Scientist: How does an antibody grip a site where greasy side chains lie among charged ones that are costly to pull out of water? The target is a bacterial RelE/ParE family toxin from a type II toxin-antitoxin system.

Its sequence is: MNFGVRTTPEADAQVRAIDGWWRQHRTAAPALFFDELEAAFSLISHAPDLGHSYRRSPIAGTRRVLLPRTRYHVYYVPLDGVVVVLAVWYAKRGNGPPLRLL

The starting antibody Fv is: VH: QVQLVQSGAEVKKPGSSVKVSCKASGGSLLFSIVHWVRQAPGQGLEWIGRILVVFDETNYNQKFKGRATITADKSTSTAYMELSSLRSEDTAVYYCARVRRGPKLYFAYWGQGTLVTVSS VL: QIQLTQSPSSLSASVGDRVTITCSASSSVSYIYWYQQKPGKAPKAWIYYTSNLVSGVPSRFSGSGSGTDYTLTISSLQPEDFATYYCQQRRGTLITFGGGTKVEIK

The two are predicted to dock like this:
């Protein structure tokens, strides 16, 4: 079963900012972030329950997966046949992503 | 735990419209998909459509395109289904329903149903 | 759009009978869901992904099939099993129900 993957406007903006930064400042592997992101989207599409629960989220059922080389987390919630990506956030950042119910 | 509470029964004339509400108690609809299903007296279940609330994104049974409009109010945790150009064959109990959270994808939560009667 | 045809539309059976009802899809589907509905009540999920029983569903129920042809079987009908059973499919965002099979007491 493949869940459709959808991103919130906030997550879209984060992806664009991160990918732009990565291509500009990591020229030895400029596509690495986007490649890892696409692999993560494929993973959560096929196996939405494989990510780890993120209990600090105000959104019930929030999970996250780690992008292994770039060290970003993809935060998501699996729904009725759809995975909603809530945020993409650097793992070593002091604050977690700004997840909101509204 | 999650309850779906629908608006009350309605009697409508042919050619008019009806708007049925479905309020989630005990939770938010924002990260939810709300489906609408109807059942005419003595007949089977008929899927009307759904809304993915966070994106205000709808999908409809082709039979109802042009007549059905599904919306949601995020602030009140209420979904709506409006059916226009009513005919007598639209007389039915209208249900809202939600899928169980997780990968199993069956309709676990149903509203109590709203009887809509269309008659002259 | 996929159509689901259930057969029979109704049947009469006695307590203890083996009952089989079928659901045929107009084109191939990956899974079928089954729902039980009693008069005046919303449907209850019964079987998901063709053959998995929803929690609390008695083991006398089973589901099988693939492609276009699916069945729900009750190995030994009990008084509480007299109801209408609906199959349901989903393809992407689109959902279709079968026309139902009413199981009545003989």
């Amino acid at each position: 079963m493949n869940f459709g993957v959808r991103t919130t406007p906030e997550a879209d903006a984060q992806v664009r900012a991160i990918d732009g930064w990565w291509r500009q400042h990591r020229t030895a592997a400029p596509a690495l972030f986007f490649d890892e992101l696409e692999a993560a989207f494929s993973l959560i599409s096929h196996a939405p329950d494989l990510g780890h629960s993120y209990r600090r989220s105000p959104i019930a059922g929030t999970r996250r997966v780690l992008l292994p080389r770039t060290r970003y987390h993809v935060y998501y919630v699996p729904l009725d046949g759809v995975v909603v990506v809530l945020a993409v956030w650097y793992a070593k950042r002091g604050n977690g992503p700004p997840l909101r119910l509204l | 735990q999650v309850q779906l509470v629908q608006s009350g029964a309605e009697v409508k004339k042919p050619g008019s419209s009806v708007k049925v509400s479905c309020k989630a108690s005990g939770g938010s609809l924002l990260f939810s998909i709300v489906h609408w299903v109807r059942q005419a007296p003595g007949q089977g279940l008929e899927w009307i459509g759904r809304i993915l609330v966070v994106f205000d994104e709808t999908n409809y049974n082709q039979k109802f395109k042009g007549r059905a409009t599904i919306t949601a109010d995020k602030s009140t945790s209420t979904a709506y289904m409006e059916l226009s150009s009513l005919r007598s064959e639209d007389t039915a109990v209208y249900y809202c329903a939600r899928v169980r959270r997780g990968p199993k994808l069956y309709f676990a939560y149903w509203g109590q149903g709203t009887l809509v009667t269309v008659s002259s | 759009q996929i159509q689901l045809t259930q057969s029979p539309s109704s049947l009469s059976a006695s307590v203890g009978d083996r009952v089989t009802i079928t659901c045929s899809a107009s084109s191939s589907v990956s899974y079928i869901y089954w729902y039980q509905q009693k008069p005046g009540k919303a449907p209850k999920a019964w079987i998901y992904y063709t053959s998995n029983l929803v929690s609390g569903v008695p083991s006398r129920f089973s589901g099988s099939g693939s492609g276009t042809d699916y069945t729900l079987t009750i190995s030994s009908l009990q008084p509480e099993d007299f109801a209408t059973y609906y199959c349901q499919q989903r393809r992407g965002t689109l959902i279709t129900f079968g026309g139902g099979t009413k199981v009545e007491i003989k």

Colleague: It has to cover the nonpolar patches and find partners for the charges. The structures and outcomes here are computed, not measured, with each effect judged by comparing predicted interfaces. Numbering runs sequentially along each chain, not by an antibody scheme. Each mutant is made from the best design so far, which we call the reference.

Scientist: Take heavy isoleucine 33 to arginine with light tyrosine 31 to aspartate. The isoleucine rests against target Asp80, the tyrosine against target Met1. What happens?

Colleague: Computed binding goes down sharply, and the model cannot place the antibody reliably. Arginine near aspartate sounds attractive, but target Asp80 already has heavy His35 and light Arg90 as partners, so there may be no room. Either mutation could be responsible.

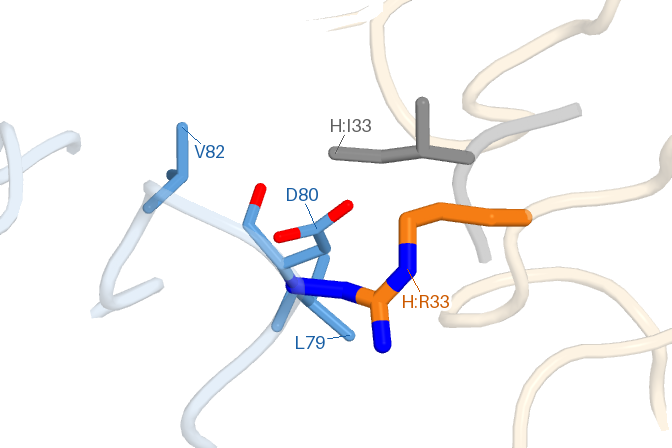
Heavy isoleucine 33 to arginine, with the old side chain gray, the new one orange, and target Leu79, Asp80 and Val82 blue. Dashes in these pictures mark polar contacts in a single prediction; the text follows the consensus of the predictions, so the two can differ.

Scientist: What about heavy isoleucine 33 to arginine with heavy phenylalanine 31 to isoleucine? That ring lies on target Ile59, Val84 and Leu86.

Colleague: This is a far poorer predicted binder, with no dependable pose. Isoleucine may cover the hydrophobic patch less fully, though the arginine is again a suspect.

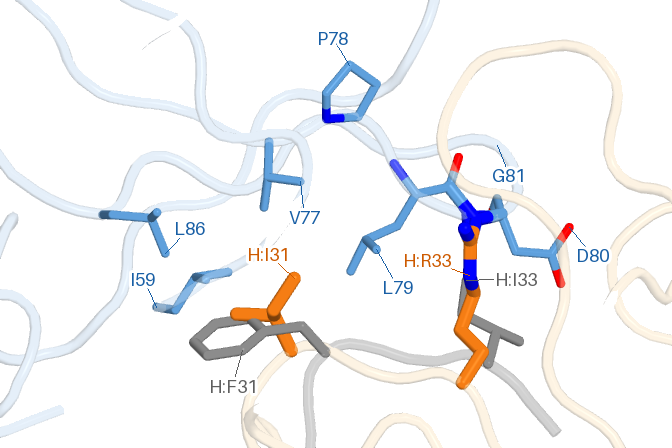
Heavy phenylalanine 31 to isoleucine and isoleucine 33 to arginine, with target Ile59, Asp80 and Leu86.

Scientist: Suppose heavy isoleucine 33 to arginine comes with heavy leucine 105 to tyrosine. The leucine touches target Met1, Phe3, Asp80 and Gly81.

Colleague: Predicted affinity falls steeply, and the binding geometry is uncertain. Both mutations add bulk around target Asp80, so crowding is plausible.

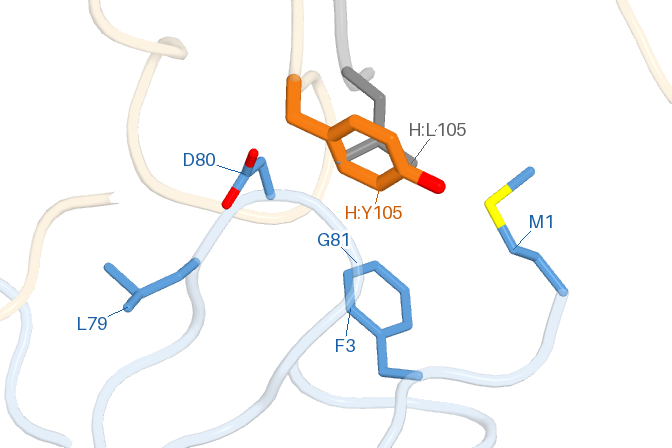
Heavy leucine 105 to tyrosine beside target Met1, Phe3, Asp80 and Gly81.

Scientist: And heavy leucine 52 to tryptophan, heavy leucine 105 to histidine and light arginine 90 to asparagine? Heavy Leu52 grazes target Arg6, Leu79 and Val82, while light Arg90 forms a salt bridge with target Asp80, which heavy Leu105 also touches.

Colleague: The modelled interface deteriorates badly, leaving no trustworthy contacts to inspect. Neutral asparagine cannot keep the salt bridge, and the new rings may fit poorly, but their effects cannot be separated.

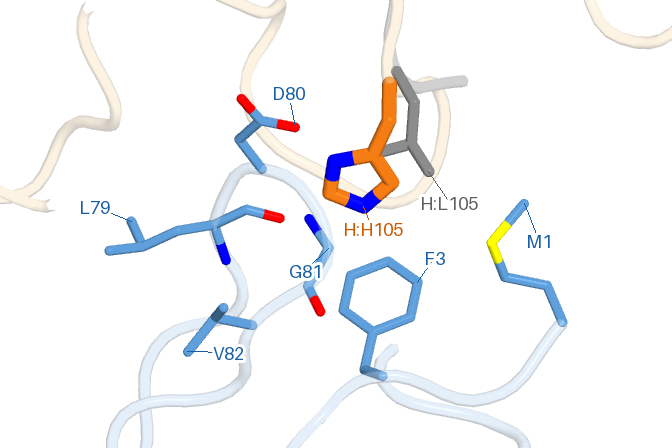
Heavy leucine 105 to histidine, laid onto the reference's pose near target Met1, Phe3 and Asp80.

Scientist: Within the heavy chain, consider serine 32 to leucine, isoleucine 33 to arginine and leucine 105 to lysine. The serine just brushes target Leu79, and the others contact target Asp80.

Colleague: By the model, this mutant is much less likely to bind, and no convincing pose emerges. Extra bulk and positive charge may overload the space around that aspartate. Every mutant with heavy Arg33 fares badly, although none tests it alone.

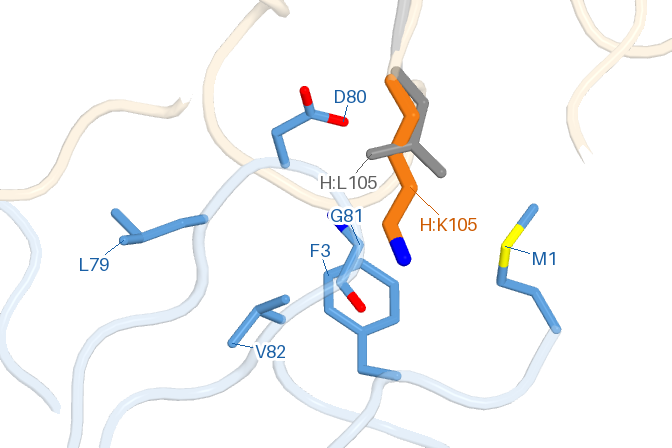
Heavy leucine 105 to lysine, laid onto the reference's pose near target Phe3, Asp80 and Gly81.

Scientist: How about heavy phenylalanine 55 to glutamate with light tyrosine 31 to glutamine? The phenylalanine covers target Arg6, Thr7, Thr8 and Val84, and the tyrosine meets target Met1.

Colleague: Computed binding drops a long way, and the starting design remains the reference. The mutant's placement is unresolved. Losing aromatic packing probably costs more than any attraction between the glutamate and target Arg6 repays.

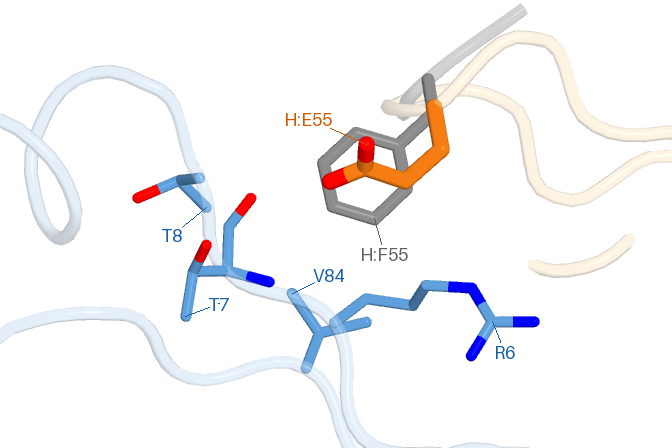
Heavy phenylalanine 55 to glutamate, with target Arg6, Thr7, Thr8 and Val84.

Scientist: What does heavy proline 103 to serine do? The proline, in CDR-H3, sits against target Asp49.

Colleague: Predicted affinity rises, and this becomes the reference. Heavy Ser103 hydrogen-bonds to target Asp49 through both backbone and side chain, and touches target Phe3. Heavy Gly102 also gains a backbone-to-backbone hydrogen bond with target Pro78. The likely reason is that serine offers an amide hydrogen and a hydroxyl, both of which proline lacks.

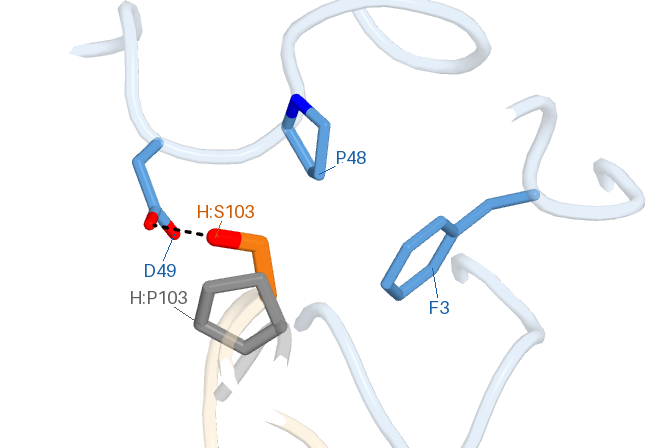
Heavy proline 103 to serine, with target Phe3, Pro48 and Asp49.

Scientist: Now take, all in the heavy chain, isoleucine 33 to valine, valine 53 to threonine and serine 103 back to proline. The isoleucine contacts target Leu79 and Asp80, heavy Val53 has no lasting contact, and the serine holds target Asp49.

Colleague: The modelled interface improves, so all three pass into the reference. Heavy Val33 still meets target Asp80, heavy Leu52 gains target Val82, and heavy Leu105 gains target Gly81. Yet the hydrogen bonds to target Asp49, Pro78 and Ala60 disappear. The smaller valine may allow closer seating, but the contacts do not clearly explain the gain, and no single mutation can take credit.

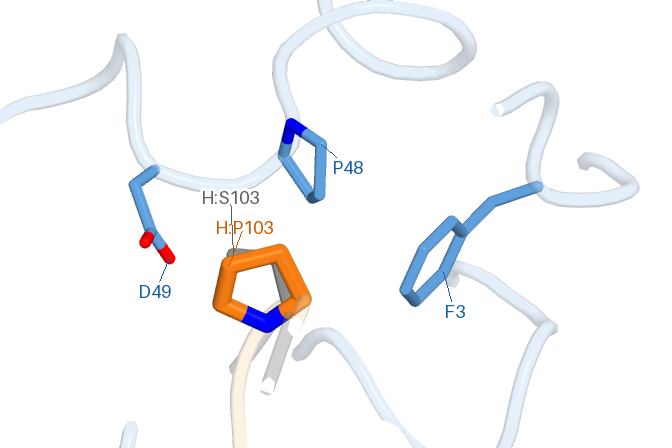
Heavy serine 103 to proline beside target Phe3, Pro48 and Asp49.

Scientist: What of heavy glycine 102 to arginine with light arginine 90 to lysine? The glycine skims target Phe3, Asp49 and Pro78. Light Arg90 engages both the charge and the backbone of target Asp80.

Colleague: It is a much poorer predicted binder. Heavy Arg102 makes a salt bridge with target Asp49, and light Lys90 keeps the one with target Asp80 but loses the backbone hydrogen bond. Heavy Pro103 and Leu105 also lose packing. A new ion pair apparently cannot make up for disturbing this cluster.

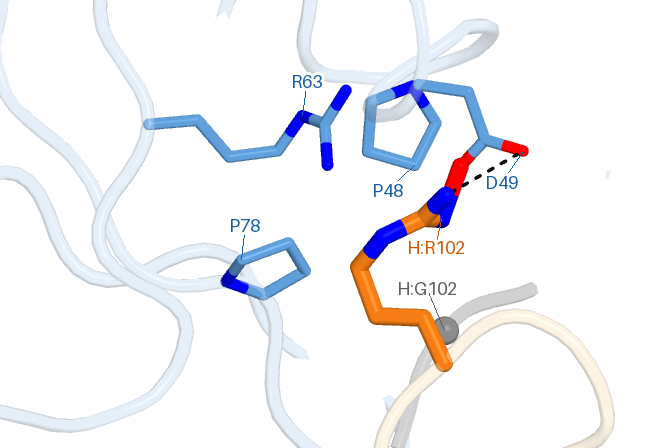
Heavy glycine 102 to arginine among target Pro48, Asp49, Arg63 and Pro78.

Scientist: And heavy glutamate 57 to aspartate with heavy proline 103 to isoleucine? The glutamate pairs with target Arg6, and the proline leans on target Asp49.

Colleague: Computed binding is about level, so the reference stays. The shorter acid keeps the salt bridge, heavy Ile103 spreads over target Met1, Phe3, Pro48 and Asp49, and heavy Phe31 reaches target Leu79. Wider contact evidently need not raise predicted affinity.

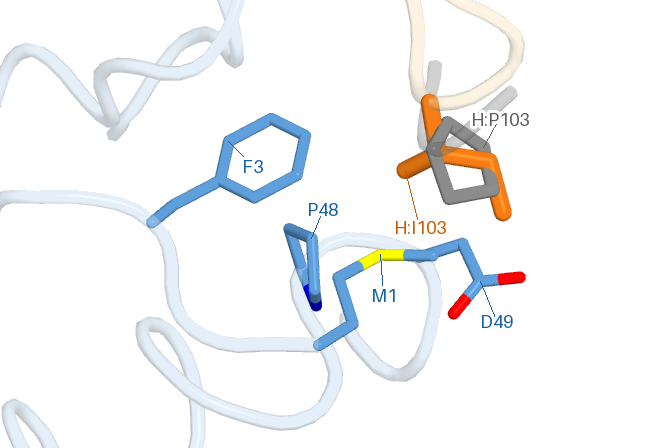
Heavy proline 103 to isoleucine, with target Met1, Phe3, Pro48 and Asp49.

Scientist: Suppose light arginine 90 to lysine, at target Asp80, comes with heavy serine 28 to phenylalanine. That serine touches target Leu101.

Colleague: Predicted affinity falls heavily, and the model settles on no reliable arrangement. Both mutants with light Lys90 do badly, hinting that arginine's broad hydrogen-bonding group matters beyond its charge, though each carries another mutation.

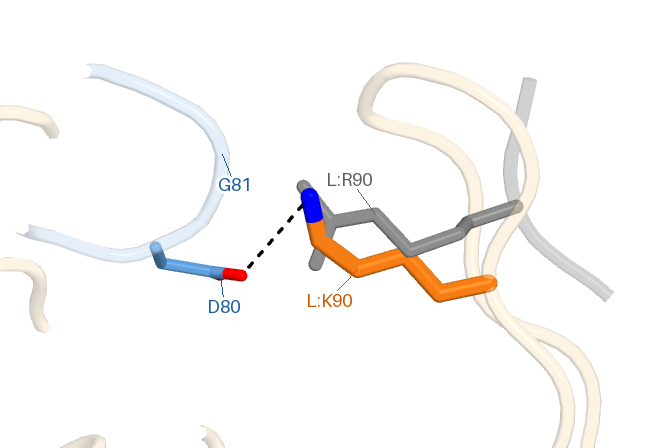
Light arginine 90 to lysine beside target Asp80 and Gly81.

Scientist: What about heavy phenylalanine 31 to tyrosine with heavy serine 32 to isoleucine? The ring rests on target Ile59 and Leu86, and the serine hardly reaches target Leu79.

Colleague: The model finds this less likely to bind. Heavy Tyr31 keeps the ring's contacts, while heavy Ile32 finds no steady partner. CDR-H3 gains some packing, but heavy Leu30 loses target Leu101 and heavy Leu52 loses target Val82, perhaps because CDR-H1 shifts.

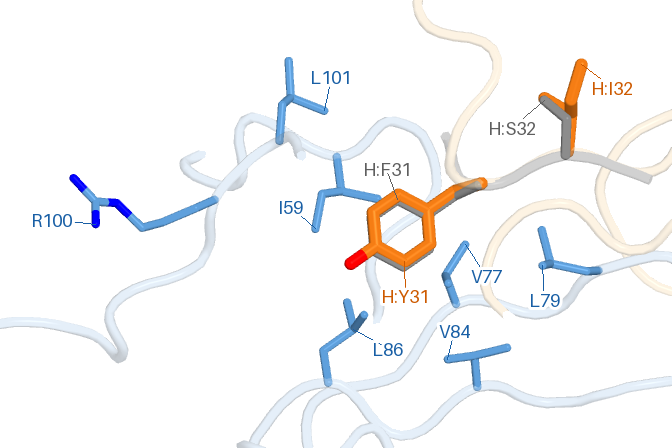
Heavy phenylalanine 31 to tyrosine and serine 32 to isoleucine, with target Ile59, Leu79, Leu86 and Leu101.

Scientist: And heavy phenylalanine 55 to glutamine alone? Here the ring lies across target Arg6, Thr7 and Val84.

Colleague: The modelled interface deteriorates severely. Glutamine still touches target Arg6 and hydrogen-bonds to the backbone of target Thr7, but contact with target Val84 is gone, and heavy Arg50 now sits near the like charge of target Arg6. Together with the glutamate mutant, this suggests the patch needs a broad nonpolar face.

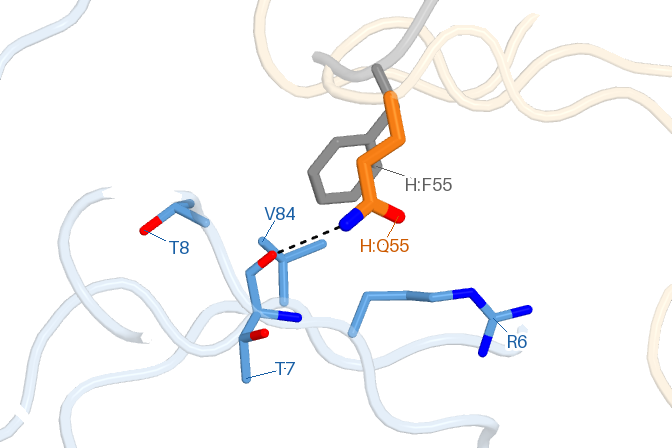
Heavy phenylalanine 55 to glutamine, with target Arg6, Thr7, Thr8 and Val84.

Scientist: Take heavy arginine 100 to proline with heavy proline 103 to serine. The arginine has no persistent target contact, and the existing proline touches target Asp49.

Colleague: Computed binding goes up, and both mutations join the reference. Heavy Ser103 regains its hydrogen bonds to target Asp49 and touches target Met1 and Pro48. Heavy Gly102 again bonds to target Pro78, and heavy Arg101 meets target Leu79, though heavy Leu52 leaves target Val82. Heavy Pro100 may stiffen the loop in a suitable shape, but its share is unknown.

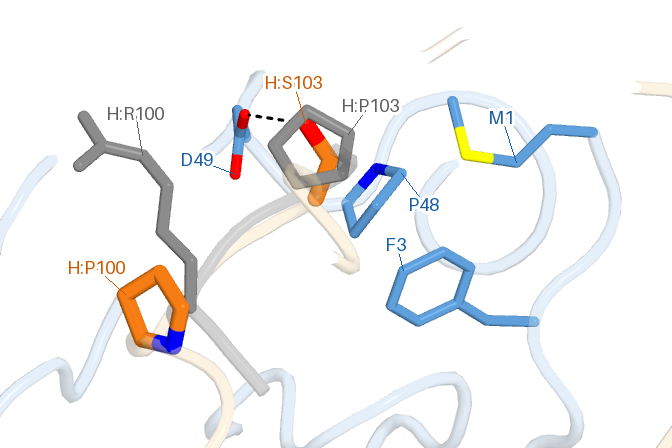
Heavy proline 103 to serine and arginine 100 to proline, with target Met1, Phe3, Pro48 and Asp49.

Scientist: What does heavy arginine 101 to phenylalanine do? The arginine lies along target Gly61 and Leu79.

Colleague: Predicted affinity is essentially unchanged, so the arginine stays. The ring keeps those contacts and adds target Ala60 and Val77. This position seems to supply packing more than charge.

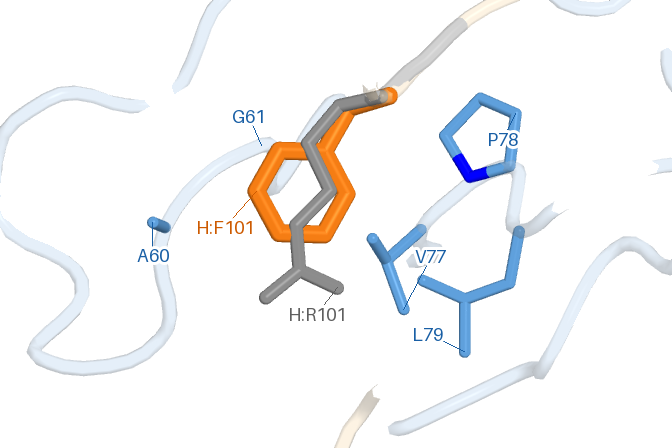
Heavy arginine 101 to phenylalanine, with target Ala60, Gly61, Val77 and Leu79.

Scientist: And heavy phenylalanine 31 to tyrosine by itself? The ring now contacts target Ile59, Leu79 and Leu86.

Colleague: Computed binding holds about steady, and the reference stands. Tyrosine keeps target Ile59 and Leu86 but not Leu79. The hydroxyl seems tolerated, which points to heavy Ile32 as the earlier pair's problem, although the reference differs between the two.

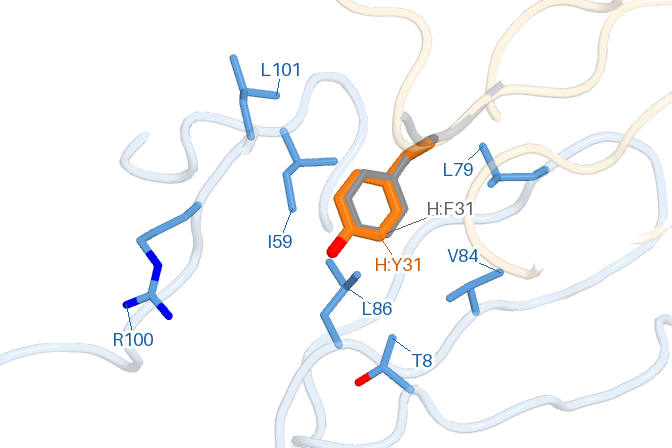
Heavy phenylalanine 31 to tyrosine beside target Ile59, Leu79 and Leu86.

Scientist: Which design comes out best overall?

Colleague: The one with heavy isoleucine 33 to valine, valine 53 to threonine, arginine 100 to proline and proline 103 to serine, and an unchanged light chain. It is a far better predicted binder than the start, with a confidently modelled interface.

Its sequence is: VH: QVQLVQSGAEVKKPGSSVKVSCKASGGSLLFSVVHWVRQAPGQGLEWIGRILTVFDETNYNQKFKGRATITADKSTSTAYMELSSLRSEDTAVYYCARVPRGSKLYFAYWGQGTLVTVSS VL: QIQLTQSPSSLSASVGDRVTITCSASSSVSYIYWYQQKPGKAPKAWIYYTSNLVSGVPSRFSGSGSGTDYTLTISSLQPEDFATYYCQQRRGTLITFGGGTKVEIK

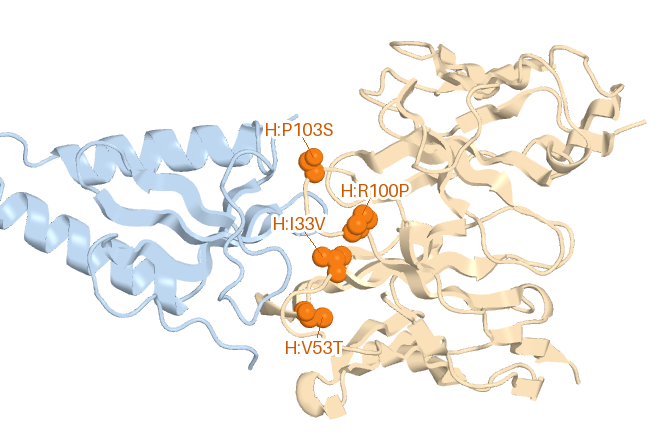
The final complex, with the target pale blue, the binder pale orange and side chains that differ from the start as orange spheres.

Scientist: So what does this target want from a binder?

Colleague: The predictions favor a snug enclosure for target Asp80, with heavy His35 and light Arg90 as polar partners and heavy Val33, Val99 and Leu105 as aliphatic walls. They favor aromatic rings at heavy 55, over target Arg6 and Val84, and at heavy 31, over target Ile59 and Leu86. Heavy Leu30 covers target Leu101 and Leu102, and either acid at heavy 57 pairs with target Arg6. In CDR-H3, heavy Gly102 and Ser103 supply hydrogen bonds to target Pro78 and Asp49, though heavy 103 also accepts nonpolar residues.

The clearest thing to avoid is a polar replacement for heavy Phe55. The combined mutants also argue against arginine at heavy 33, bulk at heavy 32 or 102, and replacing heavy Leu105 or light Arg90. In these models, an added charge or hydrogen bond is a poor trade when it costs the surrounding packing.